The target is a bacterial YdhG-like domain-containing protein.

Target sequence: MAAEPKTRPTDASVDEFLAASPSVRQADAAIVRDLLAEIAGAPAVMWGPSIVGFGSYSTGGPKPMDWPLLGFSPRKTELVLYFASDFPEREALLAKLGKHRSAVSCVYVKRLADIDLAVLRQLAQASAAWTRSGHTSC

Starting binder sequence: QHWSWELQDFYEDHQLMMDMVYMELGLSPAGRRYMRRVLERFERLAREYAKEYGLEKELPDVIAQMKAFHRQFQ

Predicted structure:
């Protein structure tokens, strides 16, 4: 199928989206929003219906598409953060992060109190630098 | 899809990561190997969360649909 990708920038309000997310995650989501905006040097933009993205780049390969440099989504039970899956520091930093689960670019965290925010900052910084150096994020 | 939010979120993230691998690597041998790893990791997450939240009855259908999506790239 040659359908348009659903994960693309929209004009939808990030503030309204976050205010509608589960109340238990709203304080943590605000912290992540501000952290990722600072690291990306870019404001929050809604990508599709549920991803808050920061910055953008074009993926490589035969069918390039735009993707946020950094991103997250507050879900019912967890926050999901989207980082590159292959930067050199990734495994060492995840080992220091605290309680989380991960699959590919997705890092799932129940509460920021379960993790070390300084390590999360380092993850985001390393991921953004890796992608900016021309490496693919998948 | 009428699954609980937890499993639906993982199904959607599985689709998202599969699409990303396809966009970056295509159907190359490396791309196909990576897509299998994506499926395996999301199956593991789905099983862990189903057990944690008592959603084992939904799990077989979620996994079957993840595998069906993966087969579209074969």
């Amino acid at each position: 199928m040659a359908a348009e990708p659903k994960t693309r920038p929209t004009d939808a309000s990030v503030d309204e989206f976050l205010a509608a997310s589960p109340s238990v995650r709203q304080a943590d989501a605000a912290i992540v929003r501000d952290l990722l905006a600072e690291i990306a040097g870019a404001p929050a933009v809604m990508w599709g219906p549920s991803i808050v993205g920061f910055g953008s780049y074009s993926t490589g390969g035969p069918k390039p598409m735009d993707w946020p440099l950094l991103g997250f989504s507050p879900r019912k039970t967890e926050l999901v953060l989207y980082f590159a899956s292959d930067f050199p520091e990734r495994e060492a930093l995840l080992a220091k992060l605290g309680k989380h689960r991960s699959a590919v670019s997705c890092v799932y965290v129940k509460r920021l109190a379960d993790i070390d925010l300084a390590v999360l900052r380092q993850l985001a910084q390393a991921s953004a630098a890796w992608t900016r150096s021309g490496h693919t994020s998948c | 899809q009428h699954w609980s939010w937890e499993l639906q979120d993982f199904y959607e993230d599985h689709q998202l990561m599969m699409d990303m691998v396809y966009m970056e690597l295509g159907l190359s041998p490396a791309g196909r190997r990576y897509m299998r790893r994506v499926l395996e990791r999301f199956e593991r997450l789905a099983r862990e969360y189903a057990k944690e939240y008592g959603l084992e009855k939904e799990l077989p259908d979620v996994i079957a649909q993840m595998k069906a999506f993966h087969r579209q790239f074969q």

All structures and binding effects here are computed rather than measured, and they may be mistaken.

## Step 1: Positions 9 and 13

The starting binder is the first reference, the design to beat. Its Asp9 and Asp13 form salt bridges with target Arg75, and Asp13 also hydrogen-bonds to target Tyr82 and Tyr108. Can Asp9Thr + Asp13Phe out-bind it?

No, it is predicted to fall far short. No reliable binding pose emerges, plausibly because Arg75 loses both acidic partners.

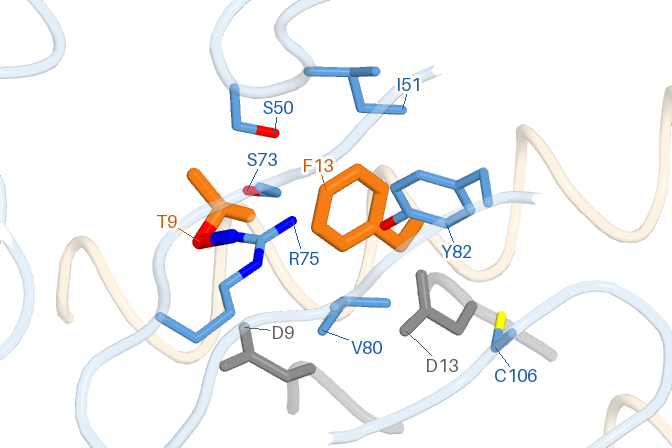
Asp9Thr + Asp13Phe near target Arg75 and Tyr82, with old side chains gray, new ones orange and target residues blue. Dashes in these pictures mark polar contacts in a single prediction; the text counts only contacts that most of the models share.

## Step 2: Positions 6 and 13

Binder Glu6 rests against target Thr77, while Asp13 pairs with target Arg75. How does Glu6Leu + Asp13Asn stack up against the reference?

Far behind in predicted binding, with an uncertain pose. Asparagine keeps aspartate's size but not its charge, suggesting that the charge matters, though Glu6Leu may contribute.

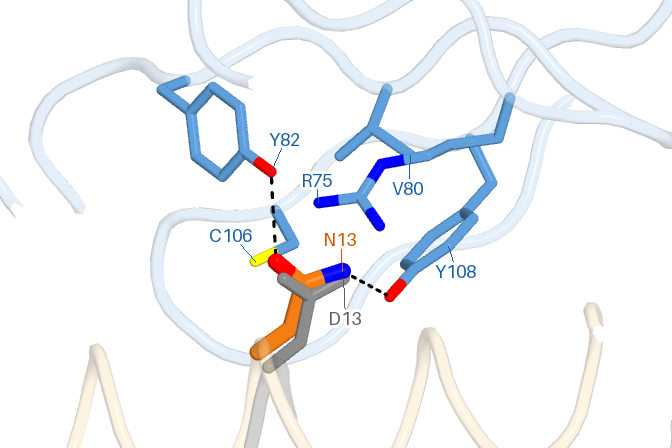
Asp13Asn beside target Arg75, Tyr82 and Tyr108.

## Step 3: Position 52

Glu52, on the binder's second helix, forms salt bridges with target Arg101 and Lys110. Would Glu52Trp make a stronger or weaker binder?

Weaker, by prediction. Tryptophan finds no lasting contact, and this basic patch probably prefers an acid.

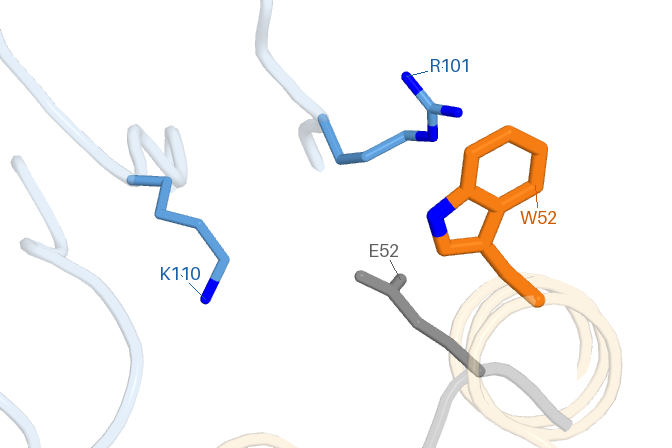
Glu52Trp with target Arg101 and Lys110.

## Step 4: Positions 9, 42, 45 and 48

Binder Asp9 pairs with target Arg75. Binder Phe42 and Leu45 cover target Ala103, with Leu45 also reaching Arg101 and Tyr108, while binder Glu48 grazes Arg101. Can Asp9Pro + Phe42Ile + Leu45Ser + Glu48Asp out-bind the reference?

No, the prediction is roughly a tie, and the reference stays. The binder shifts, setting Pro9 against target Arg75, Val80 and Tyr108, Ile42 against Val104, and Ser45 against Ala103. New packing may offset the loss of binder Asp13's bonds to Arg75 and Tyr82.

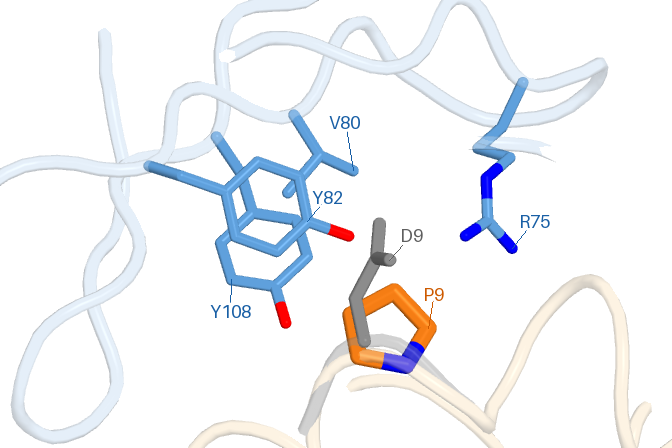
Asp9Pro near target Arg75, Val80 and Tyr108, with the old binder laid onto the new pose.

## Step 5: Position 42

Binder Phe42 lies against Ala103 on a target strand. How does Phe42Leu compare with the reference?

Behind it in computed binding. Leucine still touches Ala103, so the contacts alone do not explain the loss.

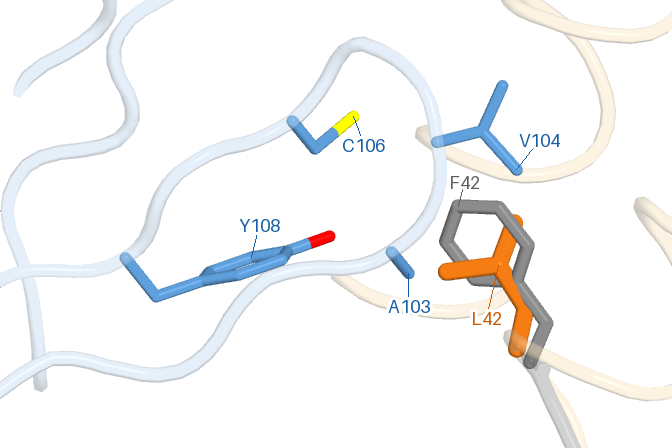
Phe42Leu beside target Ala103, Val104 and Cys106.

## Step 6: Positions 10, 13, 52 and 53

Binder Phe10 and Asp13 both contact target Tyr108, and binder Glu52 and Tyr53 both bond to target Lys110. Would Phe10Gln + Asp13Glu + Glu52Tyr + Tyr53Trp strengthen or weaken binding?

It is predicted to weaken it greatly, leaving no dependable pose. Glutamate may be too long for position 13, but any of the substitutions could share the blame.

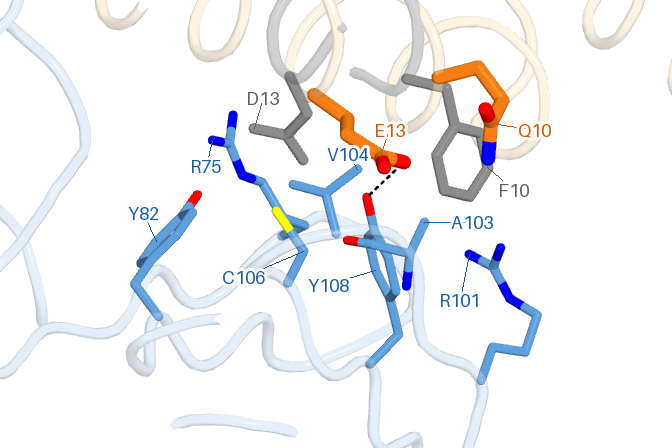
Phe10Gln + Asp13Glu near target Arg75, Tyr82 and Tyr108.

## Step 7: Position 23

Met23, late in the binder's first helix, leans on target loop residues Lys63 and Met65. Can Met23Ala out-bind the reference?

Yes, by a wide predicted margin, and it becomes the reference. Ala23 still touches Met65 and gains a backbone-to-backbone hydrogen bond with Lys63. The smaller side chain probably lets the main chains approach. Elsewhere, binder Asp9 gains a hydrogen bond to target Thr77.

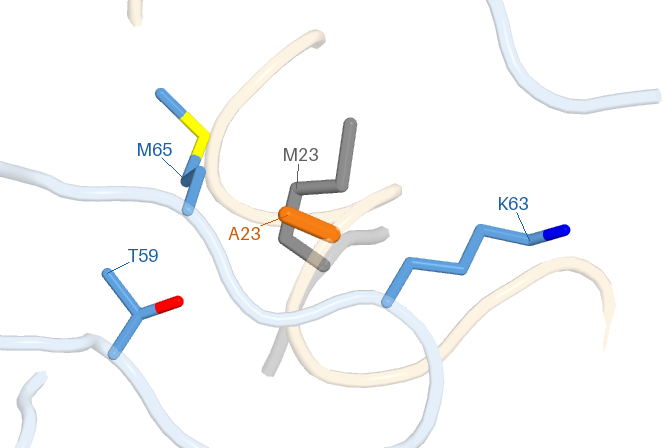
Met23Ala beside target Thr59, Lys63 and Met65.

## Step 8: Positions 10, 13, 19 and 24

Along the binder's first helix, Phe10 and Asp13 contact target Tyr108, Asp19 brushes target Met65, and Glu24 meets target Ser137. How does Phe10Leu + Asp13Leu + Asp19Ser + Glu24Phe stack up against the new reference?

Far behind, as modelled, with no trustworthy pose. Leucine cannot make Asp13's polar bonds, a likely cause that is not isolated here.

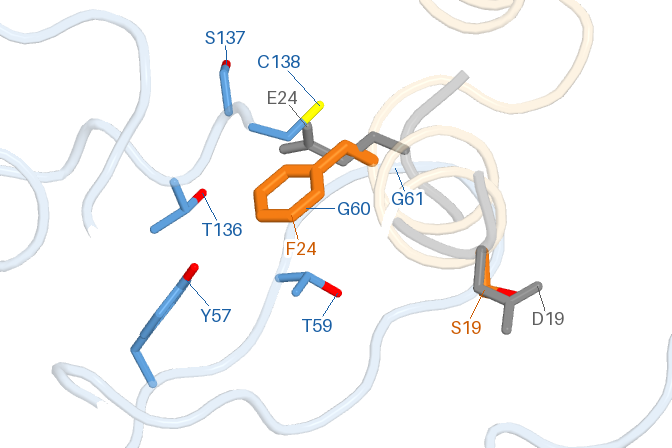
Asp19Ser + Glu24Phe with target Tyr57, Thr59 and Ser137.

## Step 9: Position 13

Binder Asp13 bonds to target Arg75, Tyr82 and Tyr108 and sits against Cys106. Would Asp13Trp alone give a stronger or weaker binder?

Much weaker, the prediction says, and the binder cannot be placed with confidence. A bulky, neutral ring apparently cannot replace a compact carboxylate among these hydrogen-bond donors.

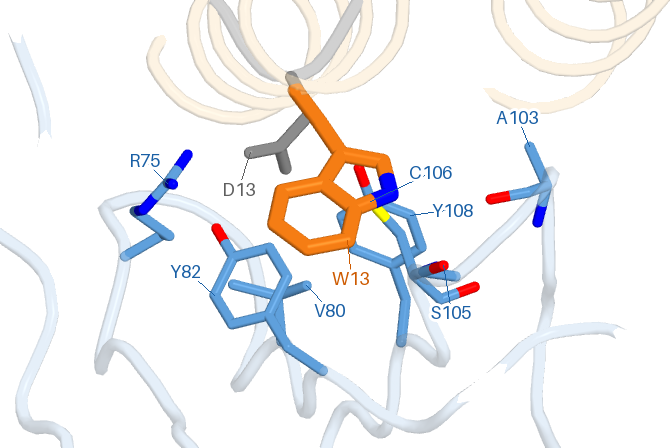
Asp13Trp laid onto the earlier design's pose, near target Arg75, Tyr82 and Tyr108.

## Step 10: Positions 6, 13, 22 and 41

Besides Asp13's polar network, binder Tyr22 contacts target Ala2 and Lys63. Binder Glu6 skims target Thr77, and Arg41 skims target Ala103 and Val104. Can Glu6Asn + Asp13Tyr + Tyr22Met + Arg41Met out-bind the reference?

No, its predicted binding falls far short. The pose is unresolved, and losing Asp13 may be explanation enough.

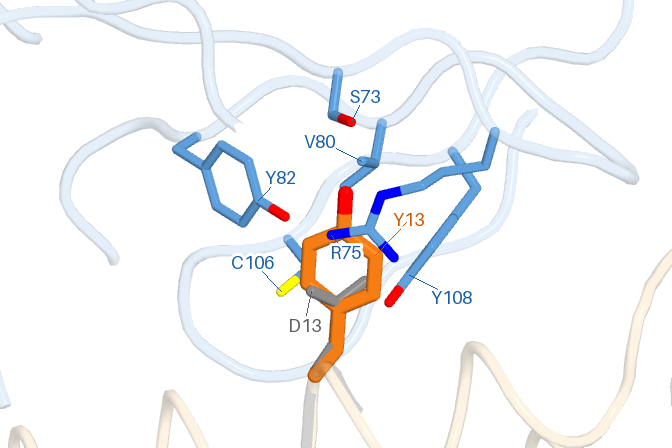
Asp13Tyr laid onto the earlier design's pose, near target Arg75, Tyr82 and Tyr108.

## Step 11: Position 9

Binder Asp9 forms a salt bridge with target Arg75 and hydrogen bonds with target Lys76 and Thr77. How does Asp9Glu measure up to the reference?

Behind it in predicted binding. Glutamate still touches Arg75 and bonds to the Lys76 backbone, but the salt bridge and Thr77 bonds disappear. The extra methylene probably misaligns the carboxylate with this loop.

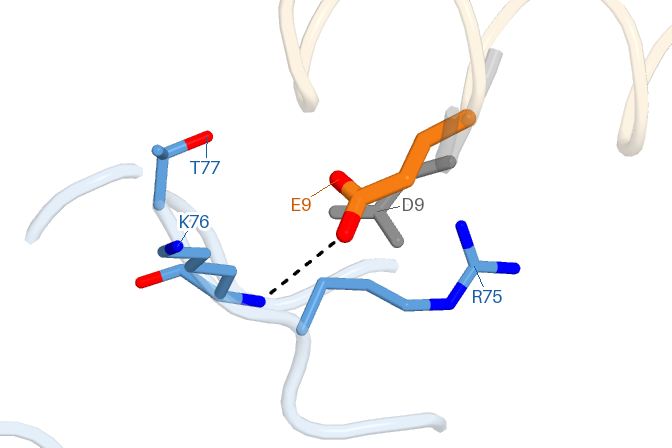
Asp9Glu beside target Arg75, Lys76 and Thr77.

## Step 12: Position 26

Gly26, in the loop between the binder's helices, only just reaches target Pro62. Would Gly26Phe bind more strongly or more weakly?

Far more weakly, as computed. Phenylalanine gains no stable contact, and binder Ala23 loses its backbone bond to target Lys63. Glycine's flexibility may allow the turn that supports that bond.

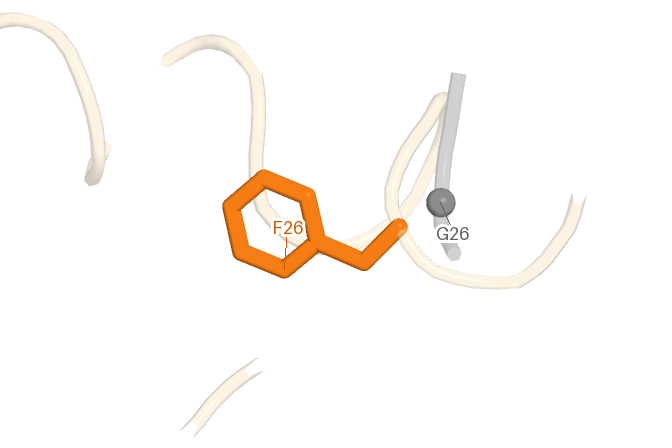
Gly26Phe, with no target residue close enough to be drawn.

## Step 13: Positions 22 and 24

Binder Tyr22 touches target Ala2 and Lys63, and Glu24 touches target Ser137. Can Tyr22Trp + Glu24Tyr out-bind the reference?

No, it is expected to fall far short. Yet Trp22 contacts target Met1 and Lys63, while Tyr24 hydrogen-bonds to target Tyr57 and lies against the target's C-terminal tail. Accommodating larger rings may cost distant bonds, such as the one lost between binder Asp9 and target Thr77.

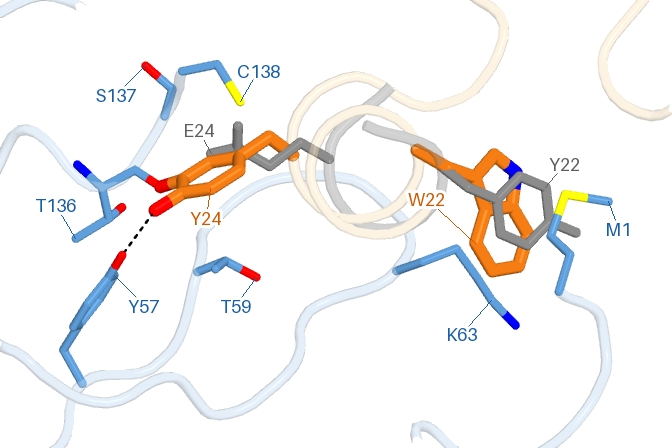
Tyr22Trp + Glu24Tyr with target Met1, Tyr57, Lys63 and Ser137.

## Step 14: Positions 4 and 13

Binder Ser4 lightly touches target Lys76, while Asp13 holds target Arg75, Tyr82 and Tyr108. How does Ser4Gln + Asp13Glu stack up against the reference?

Far behind in the prediction, without a credible pose. Since Ser4 is peripheral, position 13 probably needs aspartate's length as well as its charge.

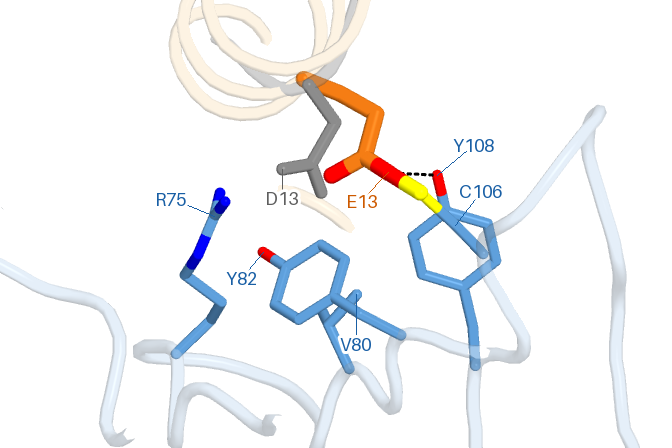
Asp13Glu among target Arg75, Tyr82 and Tyr108.

## Step 15: Position 44

Arg44, on the binder's second helix, has no persistent target contact. Would Arg44Glu make a stronger or weaker binder?

Neither: predicted binding is comparable, and the reference stays. Glutamate also finds no steady partner, which may be why reversing the charge matters little.

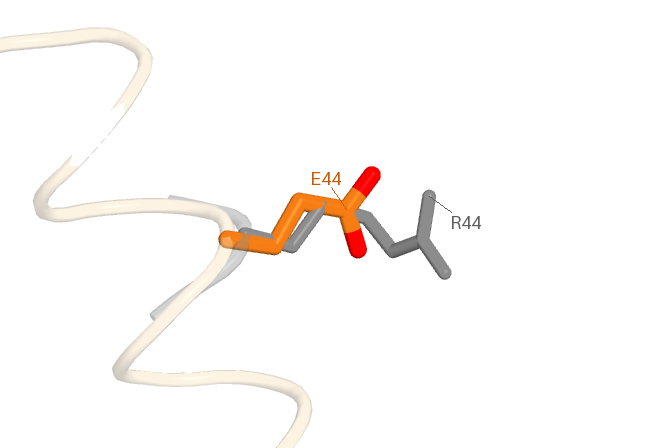
Arg44Glu, with no target residue near enough to appear.

## Step 16: Positions 20 and 34

Binder Met20 rests on target Trp67, and Tyr34, on the second helix, hydrogen-bonds to the backbone of target Cys138. Can Met20Arg + Tyr34Lys out-bind the reference?

Yes, it is predicted to, and both substitutions join the reference. Arg20 keeps the Trp67 contact, reaches target Thr59 and Cys138, and hydrogen-bonds to target Tyr57 and the Thr136 backbone. Lys34 hardly reaches Cys138. Arginine's long stem and polar tip seem suited to this aromatic and polar site, though neither substitution is tested alone.

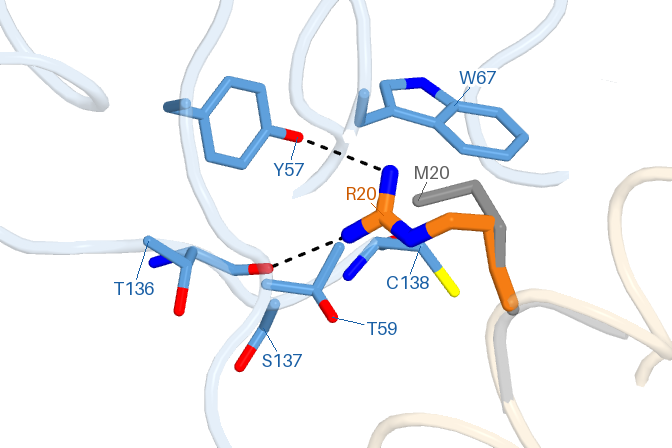
Met20Arg beside target Tyr57, Trp67 and Thr136.

## Step 17: Positions 10, 16, 22 and 52

Binder Phe10 touches target Thr77 and Tyr108, and Leu16 nestles among target Thr7, Ile51, Trp67 and Tyr82. Binder Tyr22 meets target Ala2 and Lys63, while Glu52 pairs with target Lys99 and Arg101. How does Phe10Gln + Leu16Ile + Tyr22Ile + Glu52Trp compare with the reference?

Far behind in modelled binding. Gln10 keeps only Tyr108, Ile16 keeps only Trp67, Ile22 disengages, and Trp52 forms no salt bridges. These losses probably add up, with Glu52Trp already unfavorable alone.

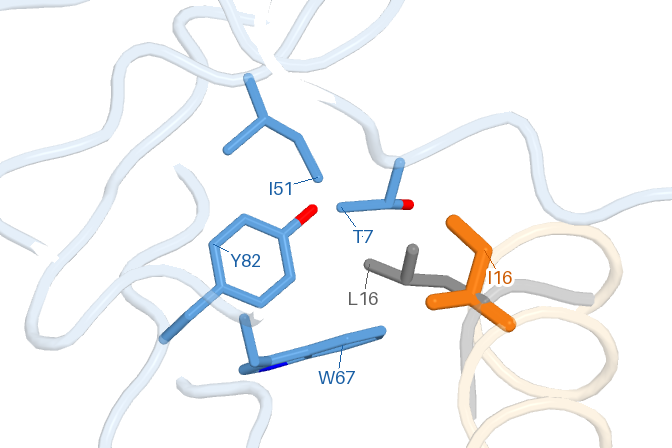
Leu16Ile among target Thr7, Ile51, Trp67 and Tyr82.

## Step 18: Positions 5, 10, 24 and 41

Binder Trp5 grazes target Lys76, and Phe10 touches target Thr77 and Tyr108. Binder Glu24 contacts target Ser137 and Cys138, while Arg41 brushes target Ala103 and Val104. Would Trp5Glu + Phe10Leu + Glu24Gln + Arg41Asp give a stronger or weaker binder?

Stronger, by prediction, and all four are kept. Glu5 settles against Lys76, which gains a salt bridge to binder Glu6, and Leu10 retains Tyr108. Gln24 and Asp41 add hydrogen bonds to the backbones of target Thr136 and Val104, respectively. These gains plausibly outweigh losses elsewhere, but no single substitution can be credited.

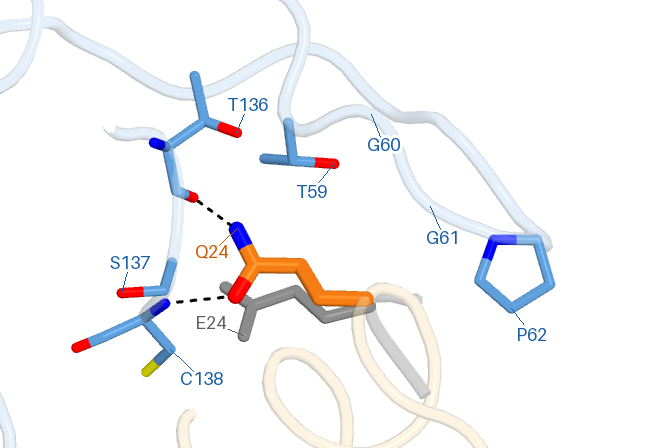
Glu24Gln beside target Thr59, Thr136, Ser137 and Cys138.

## What does this target want from a binder?

The best design carries Trp5Glu + Phe10Leu + Met20Arg + Met23Ala + Glu24Gln + Tyr34Lys + Arg41Asp and is predicted to bind far better than the start, with a confidently modelled interface.

Final binder sequence: QHWSEELQDLYEDHQLMMDRVYAQLGLSPAGRRKMRRVLEDFERLAREYAKEYGLEKELPDVIAQMKAFHRQFQ

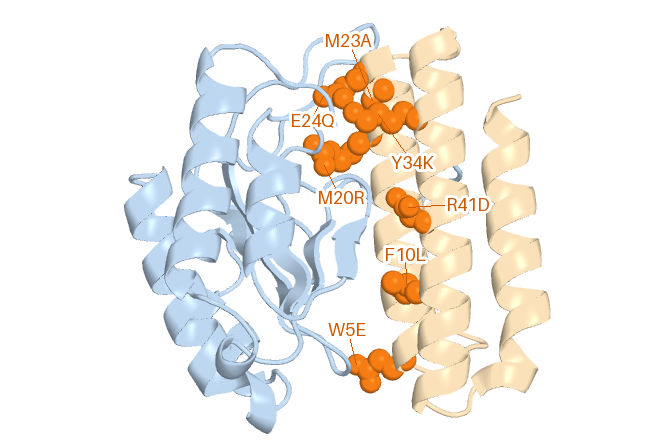
The final complex, with the target pale blue, the binder pale orange and side chains that differ from the start as orange spheres.

Above all, the predictions favor aspartate at binder position 13, facing target Arg75, Tyr82 and Tyr108. Every variant replacing it fares far worse, although only tryptophan is tested alone. They also favor a small side chain at 23, where alanine permits a backbone bond to target Lys63, and glycine in the loop at 26. Single substitutions support aspartate over glutamate at 9, phenylalanine over leucine at 42, and glutamate over tryptophan at 52, opposite the target's basic patch.

With less certainty, because the substitutions come in groups, they favor hydrophobic packing from binder Leu10 and Leu16, Tyr22 against target Lys63, Arg20 beside target Trp67 and Tyr57, and an acid at 5 near target Lys76. Polar side chains that reach the target's backbone appear to suit positions 24 and 41.

The predictions argue against bulky aromatics at binder positions 13, 26 and 52, and against enlarging 22 and 24 together. Even a substitution that preserves charge can lower predicted binding when the side chain no longer fits its partners.